Reshaping a helical minibinder for a DUF1934 protein

The target is a DUF1934 domain-containing protein from Bacillales, and the starting design is a 63-residue minibinder with two helices and an N-terminal loop. Every structure and binding outcome here comes from computational prediction rather than measurement.

Target: MKPIQIQLTSVIRSFEGETDKYEMWLEGQLTEKRDAHYIRYTEEQQGGSIKTIIKITEDAALIMRSGAVTMRLPLHREVTQTGHYNSPAGEMPLDIHTKQLTHNKAVGEFSTQYELAISGQTVGLYTLTINYTEVGQ

Starting design: MKIRNGYSGFLLFIEQILKALKKLLKEVEEAEPDPEDEEERQKEKEWLERFIKDMEEILEANR

Backbone model:
Amino acid sequence: MKPIQIQLTSVIRSFEGETDKYEMWLEGQLTEKRDAHYIRYTEEQQGGSIKTIIKITEDAALIMRSGAVTMRLPLHREVTQTGHYNSPAGEMPLDIHTKQLTHNKAVGEFSTQYELAISGQTVGLYTLTINYTEVGQ
Amino acid sequence: MKIRNGYSGFLLFIEQILKALKKLLKEVEEAEPDPEDEEERQKEKEWLERFIKDMEEILEANR
């Protein structure tokens, strides 16, 4: 595990057309494996912490979030995926259509854009960009 | 476009899902009743109501 500094930018366009943007600066961890890269970070909120793990491979990624609920968001450049949201209310399937997925390891940038839907209802278009730097660089 | 400093992507994710679930619930409530489908319609309505309540509680806890 390598300590990293993260600039996280998220842009969300709802099915109603509203666009929301947020940015956060976080400390996290990077793990490099032969065929996968893992980015880990924690966001602190008034309702508790939210831990995120992003597994990145050549044509896919998996965003895992955990806190009061859990989420698994598989992303694949070529194939529509099914993710899941789990809470005390139960399990909700999420339909995920990836529009863009890149990881430029040389500059430390992971970027993805995906469309999310539930039971045929579009939720929105999500753009996530993570720029990371190893601590001590 | 709105800029939400200090608001997490997780909470924005929940807000947008909540809006979509409320739209689906309205569609279920406004559908023409069909005696053959009433049990399934009530199950879908209850499913939506459970997640809407759950997500509203998450958003309230993080204000």
């Amino acid at each position: 595990m390598k300590p990293i500094q993260i600039q996280l930018t998220s842009v969300i366009r709802s099915f109603e057309g509203e666009t929301d943007k947020y940015e956060m600066w976080l400390e996290g961890q990077l793990t490099e494996k032969r065929d996968a890269h893992y980015i880990r970070y924690t966001e602190e909120q008034q309702g508790g912490s939210i831990k995120t793990i992003i597994k990145i491979t050549e044509d896919a990624a998996l965003i895992m979030r955990s806190g009061a609920v859990t989420m698994r968001l598989p992303l694949h450049r070529e194939v529509t995926q099914t993710g899941h949201y789990n809470s005390p209310a139960g399990e909700m399937p999420l339909d995920i259509h990836t529009k863009q997925l890149t990881h430029n390891k040389a500059v430390g940038e992971f970027s993805t854009q995906y469309e999310l839907a539930i039971s045929g209802q579009t939720v929105g278009l999500y753009t996530l960009t993570i720029n990371y730097t190893e601590v001590g660089q | 476009m709105k800029i939400r400093n200090g608001y997490s992507g997780f909470l924005l994710f929940i807000e947008q899902i909540l809006k979509a679930l409320k739209k689906l619930l309205k569609e279920v409530e406004e559908a023409e009743p069909d005696p053959e489908d009433e049990e399934e319609r009530q199950k879908e309505k209850e499913w939506l109501e459970r997640f809407i309540k759950d997500m509203e509680e998450i958003l309230e806890a993080n204000r």

The binder's loop runs along a target strand, hydrogen bonding backbone to backbone with Thr19 and Lys21. Its first helix lies across the target's sheet, against hydrophobic residues such as Met71, Leu116 and Ile118, and its second meets the target from Tyr85 to Met92. Each variant makes replacements in the baseline, the best binder so far.

In the presence of Leu21→Ile, Leu24→His and Trp47→Phe, predicted binding appears diminished. Ile21 still meets the target's Met92 and Ile118, Phe47 keeps Met92, and His24 adds Ser119 to the existing Gln121 contact. With the old partners retained, the contacts do not explain the decline.

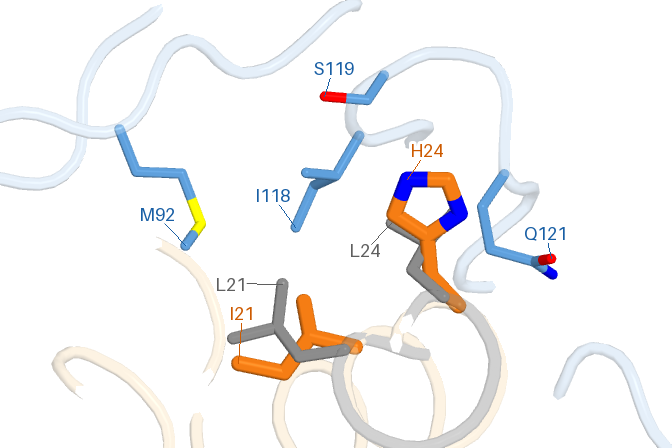
Leu21→Ile and Leu24→His beside the target's Met92, Ile118, Ser119 and Gln121, with old side chains gray, new ones orange and target residues blue. These views use one predicted model apiece and draw its polar contacts as dashes; only those that persist from model to model count as bonds in the text.

The Ile17→Met and Lys23→Phe variant brings no predicted gain or loss. Met17 keeps the target's Leu116 and Ile118 and also reaches Tyr85. Phe23 lies against the target's Phe15 and Gln121 as lysine did, but cannot supply the hydrogen bond to Gln121. These changes may offset each other, or both may matter little.

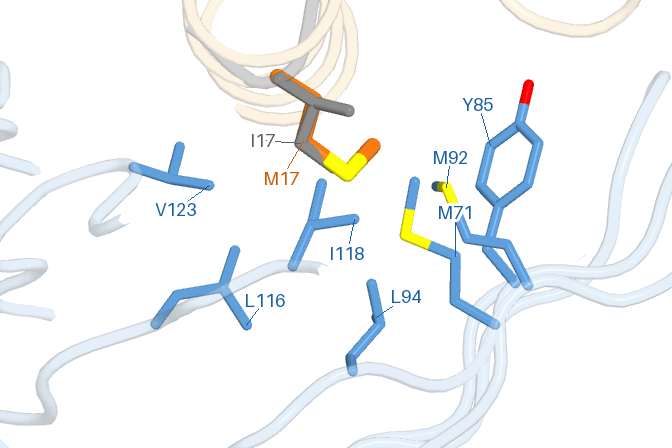
Ile17→Met among the target's Tyr85, Leu116 and Ile118.

Judged against the baseline, the modelled hold with Phe13→Tyr, Glu27→Asp and Phe51→Tyr is looser. Tyr13 hydrogen bonds to the target's Tyr114 but leaves Leu73 and Leu116, while Tyr51 bonds to the target backbone from Gly90 to Met92. Asp27 gives up a marginal contact. The binder also loses hydrogen bonds from Lys23 to the target's Gln121 and from Asp54 to its Tyr85, so accommodating the hydroxyls may cost more than they return.

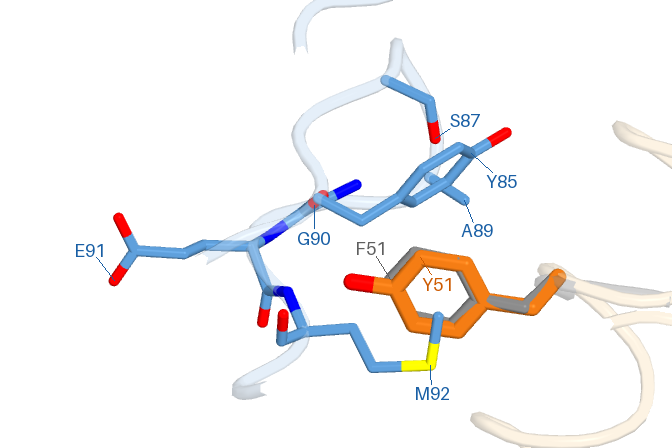
Phe51→Tyr beside the target's Tyr85 and Ala89 through Met92.

Combining Ser8→Gly and Leu12→Gly has no appreciable effect on predicted binding. Ser8 only grazed the target, but Leu12 rested on the target's Ile12, Asp20 and Tyr22, and glycine gives up most of that. The binder's Arg4 now leans on the same tyrosine, perhaps compensating.

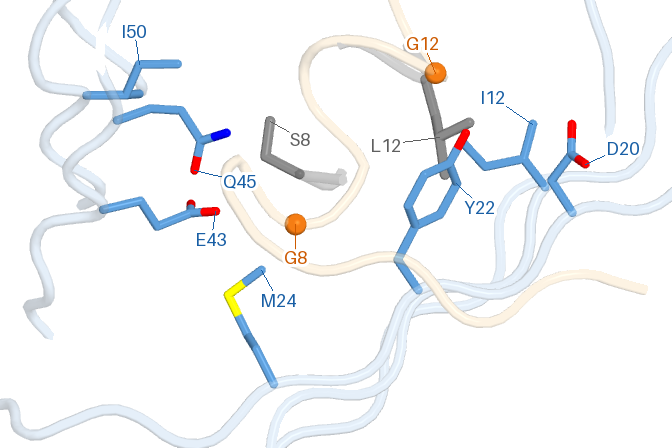
Ser8→Gly and Leu12→Gly near the target's Ile12, Asp20, Tyr22 and Glu43.

With Phe13→Ile and Met55→Glu, computed binding appears unaffected. The smaller Ile13 keeps the target's Met71 and Tyr126 but no longer reaches Leu73 or Leu116. In the second helix, Glu55 stays against the target's Tyr85 and accepts hydrogen bonds from it and Ser87, which may balance the lost packing.

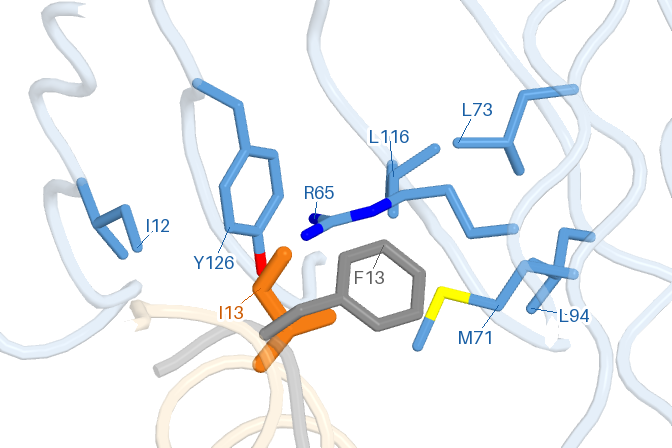
Phe13→Ile among the target's Met71, Leu73, Leu116 and Tyr126.

The Arg4→His and Ser8→Gly variant comes out about even in the prediction. Arg4 made a salt bridge to the target's Asp20 and a backbone hydrogen bond to Lys21. His4 loses both but touches Asp20 and hydrogen bonds to it, apparently an adequate substitute. Position 8 stays peripheral.

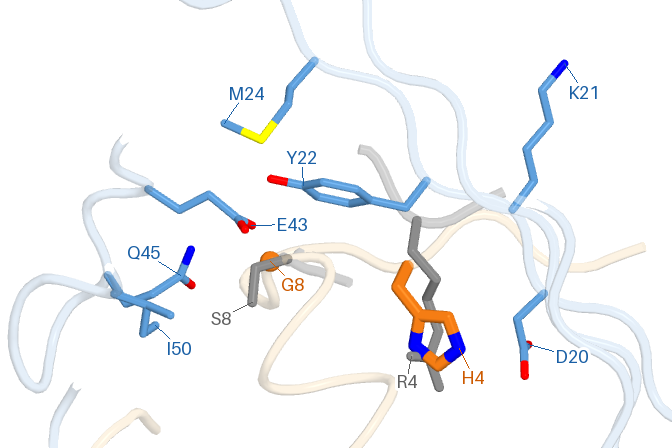
Arg4→His and Ser8→Gly near the target's Asp20, Lys21, Glu43 and Gln45.

Against the baseline, Gln16→Val, Ala20→Val and Leu24→Gln give a looser predicted hold. Val16 adds the target's Ile12 and Val123, Val20 adds Phe15 and Gln121, and Gln24 trades packing on Gln121 for a hydrogen bond to the Ile118 backbone. Extra contact need not mean a better fit: β-branched valine is a poor helix former, and two of them may sit awkwardly here.

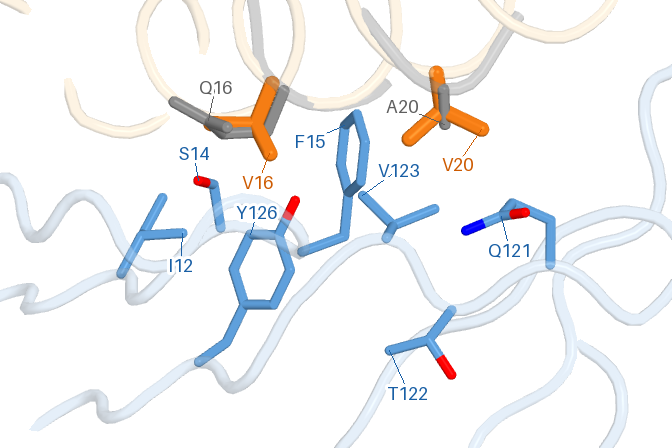
Gln16→Val and Ala20→Val against the target's Ile12, Ser14, Phe15, Gln121 and Val123.

Together, Ile3→Leu, Ser8→Gln and Arg63→Tyr leave predicted binding much as it was. None of these positions makes substantial contact before or after. The binder's Lys2 loses its backbone bonds and Arg4 its salt bridge, but its Lys19 gains a salt bridge to the target's Glu16 and its Tyr7 settles on the target's Gln45, possibly evening things out.

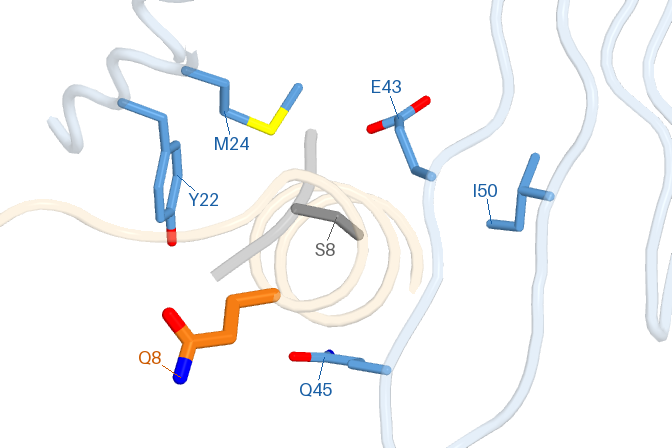
Ser8→Gln near the target's Tyr22, Glu43 and Gln45.

In the presence of Gln16→His and Asp54→Glu, predicted binding appears enhanced. His16 keeps the target's Ser14, adds packing on Ile12 and hydrogen bonds to Asp20. Glu54, one carbon longer than aspartate, retains its bonds to the target's Tyr85 and Ser87 and also reaches the Ala89 backbone. Each extends a polar network without giving up a partner, though their shares of the gain cannot be separated. Both enter the baseline.

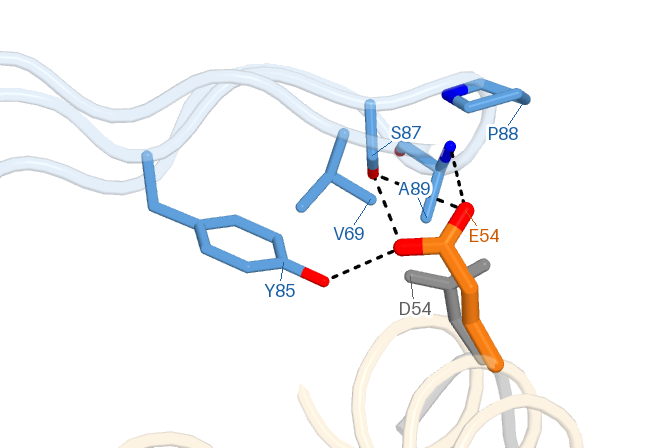
Asp54→Glu beside the target's Tyr85, Ser87 and Ala89.

The Ile3→Thr, Ser8→Thr and Ala20→Asn variant is dropped, as it is predicted to bind worse than this new baseline. Thr3 remains marginal and Thr8 adds the target's Glu43, but Asn20 keeps only Val123 where alanine also met Phe15. A polar amide may suit that hydrophobic spot poorly. The binder's Lys2 also loses its backbone bonds to the target strand.

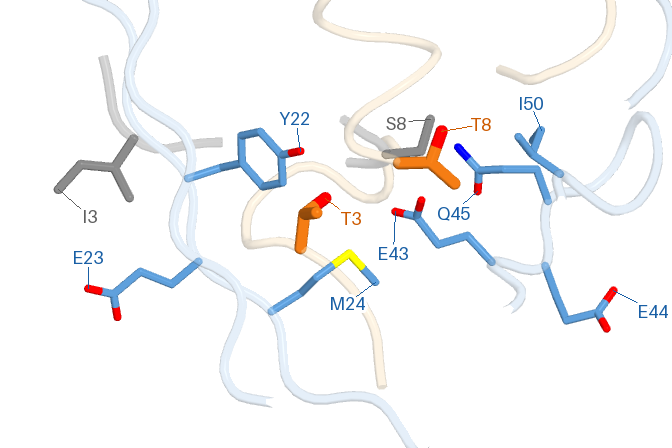
Ile3→Thr and Ser8→Thr near the target's Tyr22, Met24, Glu43 and Gln45.

With Met1→His and Phe13→Asp, the modelled hold is neither firmer nor looser. His1 keeps the target's Thr19 but lets go of Lys21. Asp13 retains only Met71 from the hydrophobic patch and forms a salt bridge with the target's Arg65. Charge is usually costly in such surroundings, and the neighboring arginine probably makes it tolerable.

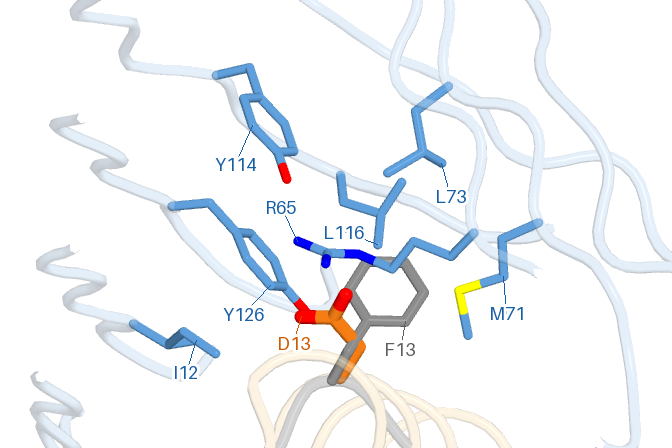
Phe13→Asp near the target's Arg65, Met71, Leu73, Leu116 and Tyr126.

The combination of Ile3→Ala, Phe10→Val and Leu24→Tyr weakens predicted binding. Phe10 covered the target's Ile50, Val69 and Met71, whereas the shorter valine meets only Ile50 and Arg65. Tyr24 exchanges the target's Ile118 for Ser119. Ala3 makes no lasting contact, and the loop sheds backbone bonds. Lost hydrophobic packing is a plausible cause, though no one replacement can be blamed.

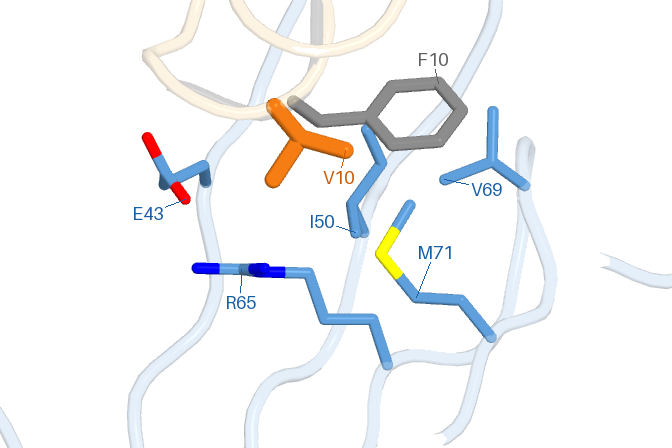
Phe10→Val beside the target's Ile50, Arg65, Val69 and Met71.

With Arg4→Glu and Met55→Glu, computed binding appears diminished. Glu55 again hydrogen bonds to the target's Tyr85 and Ser87, while Glu4 loses arginine's links to Asp20 and Lys21 and comes away from the target. Since Glu55 was tolerated in an earlier pairing, repulsion between Glu4 and the target's Asp20 is the likelier problem.

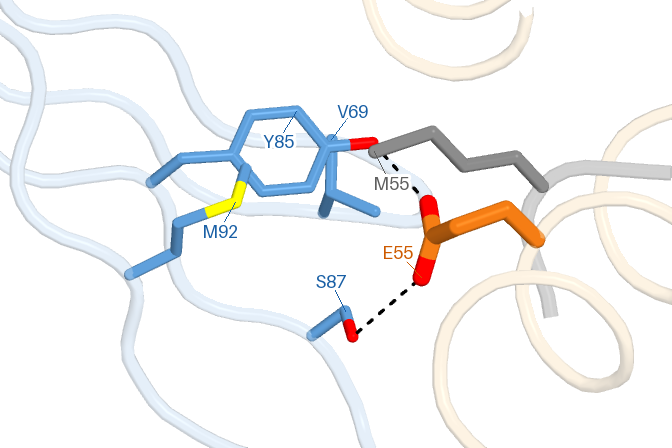
Met55→Glu beside the target's Tyr85, Ser87 and Met92.

The Lys2→Arg, Ser8→Gly and Leu24→Met variant is a keeper, predicted to bind the target better. Arg2 preserves lysine's backbone bonds and its salt bridges to the target's Glu18 and Asp20, and now packs against both acids too. Gly8 eases away from the target's Gln45, and Met24 keeps Ile118 and Gln121. The binder's Asn5 gains a bond to the target's Glu23 backbone, so a better seated loop may explain the gain. All three replacements carry forward.

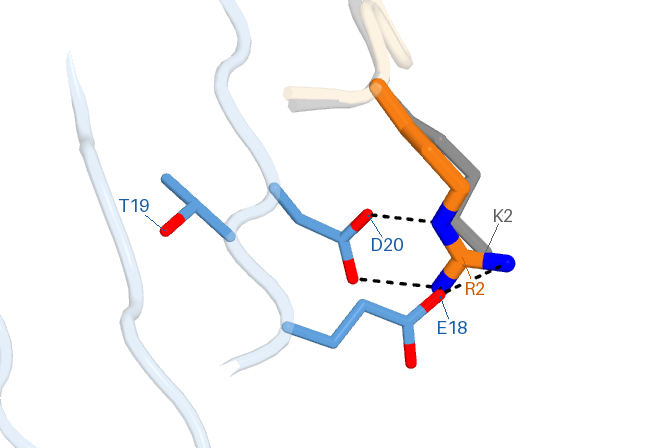
Lys2→Arg alongside the target's Glu18, Thr19 and Asp20.

Judged against the updated baseline, the predicted hold with Arg4→Glu and Met24→Ile is looser. Ile24 touches the same target residues as methionine. Glu4, however, loses the target's Asp20, while the binder's Arg2 lets go of Glu18 and its Asn5 loses the new backbone bond. Again, an acid seems to unsettle the loop beside this acidic strand.

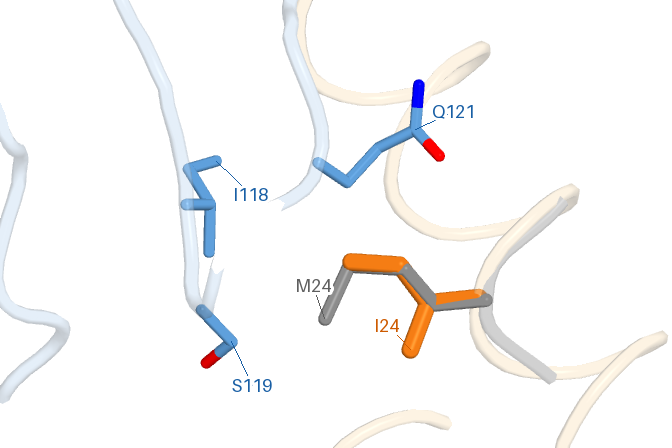
Met24→Ile near the target's Ile118, Ser119 and Gln121.

Pairing Ile17→Met with Met55→Phe has no clear effect on predicted binding. Met17 extends beyond the target's Leu116 to Ile118 and Val123, while Phe55 takes over methionine's contact with Tyr85. Both sites seem to accept a different hydrophobic shape without rewarding it.

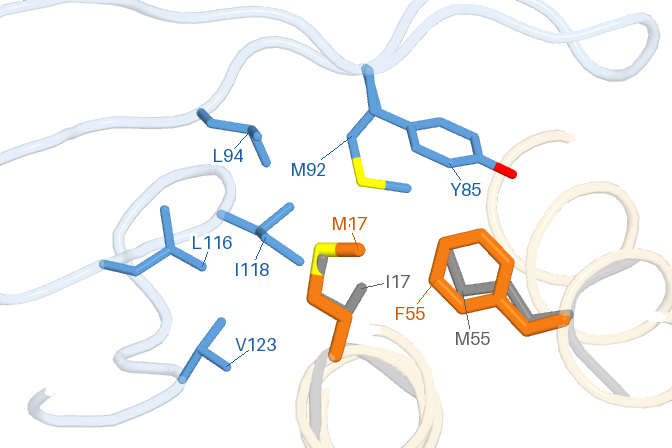
Ile17→Met and Met55→Phe among the target's Tyr85, Leu116, Ile118 and Val123.

In the presence of Gly9→Val, Phe13→Met and Arg63→Gln, modelled binding appears unaffected. Position 9 exchanges a backbone bond to the target's Glu43 for packing on Tyr22, and Gln63 remains peripheral. Flexible, nonpolar Met13 keeps the target's Met71, Leu73 and Tyr126, missing only Leu116, so it seems a fair stand-in for the ring.

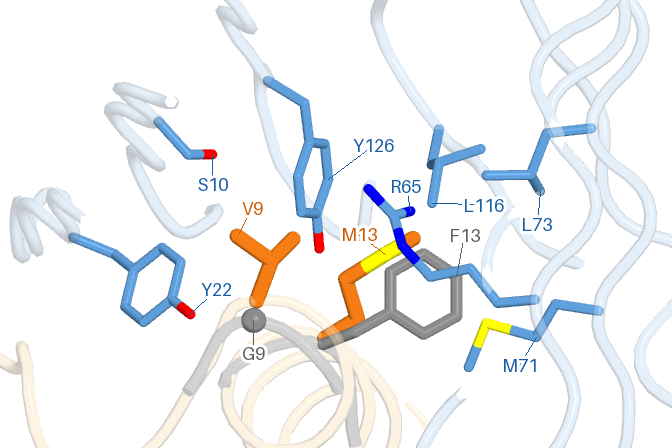
Gly9→Val and Phe13→Met near the target's Tyr22, Met71, Leu73 and Tyr126.

The Arg4→His, Phe13→Met and Ile17→Met variant shows neither gain nor loss in predicted binding. Met13 covers all of phenylalanine's partners, and Met17 trades the target's Leu116 for Tyr85, Ile118 and Val123. His4 has no lasting target contact this time, which suggests that the salt bridge at position 4 is dispensable.

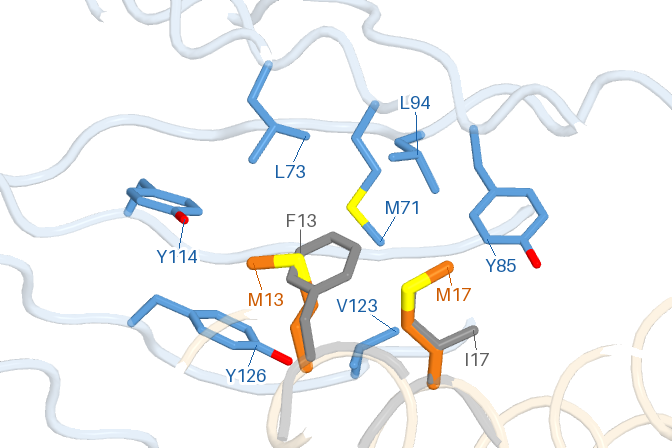
Phe13→Met and Ile17→Met among the target's Met71, Leu73, Tyr85, Val123 and Tyr126.

The best design overall carries Lys2→Arg, Ser8→Gly, Gln16→His, Leu24→Met and Asp54→Glu. It is predicted to bind far better than the starting design, with a confidently modelled interface.

Final design: MRIRNGYGGFLLFIEHILKALKKMLKEVEEAEPDPEDEEERQKEKEWLERFIKEMEEILEANR

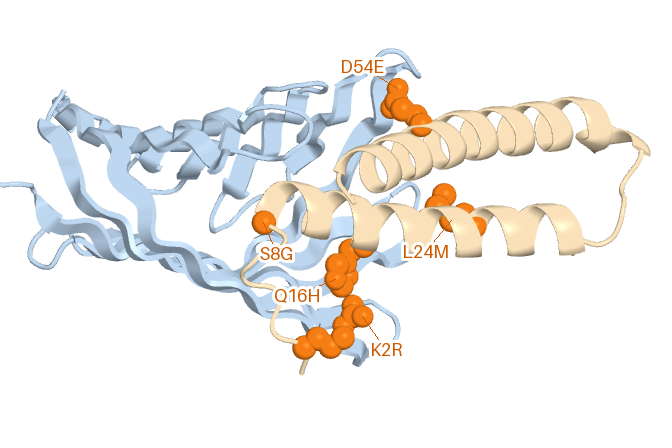
The final complex, with the target pale blue, the binder pale orange and the side chains that differ from the start as orange spheres.

For this target, the predictions favor a hydrophobic core with well-matched polar edges. Binder Phe10 covers the target's Ile50, Val69 and Met71, while Leu21, Trp47 and Phe51 gather around its Met92. Small Ala20 fits against the target's Phe15 and Val123, and Met24 against Ile118 and Gln121. Binder positions 13, 17 and 55 are more forgiving: each works with methionine or another nonpolar side chain, and 13 and 55 can take an acid that finds a polar partner.

At the edges, the predictions favor arginine at binder position 2 and histidine at 16, facing the target's acidic Glu18 and Asp20 patch, and glutamate at 54 to reach its Tyr85, Ser87 and Ala89. Position 4 takes arginine or histidine, and position 8 needs no side chain. The clearest thing to avoid is glutamate at position 4. Shrinking Phe10, enlarging Ala20, adding hydroxyls at 13 and 51, and putting histidine, glutamine, tyrosine or isoleucine at 24 also go with weaker predicted binding, though each was tried only alongside other replacements.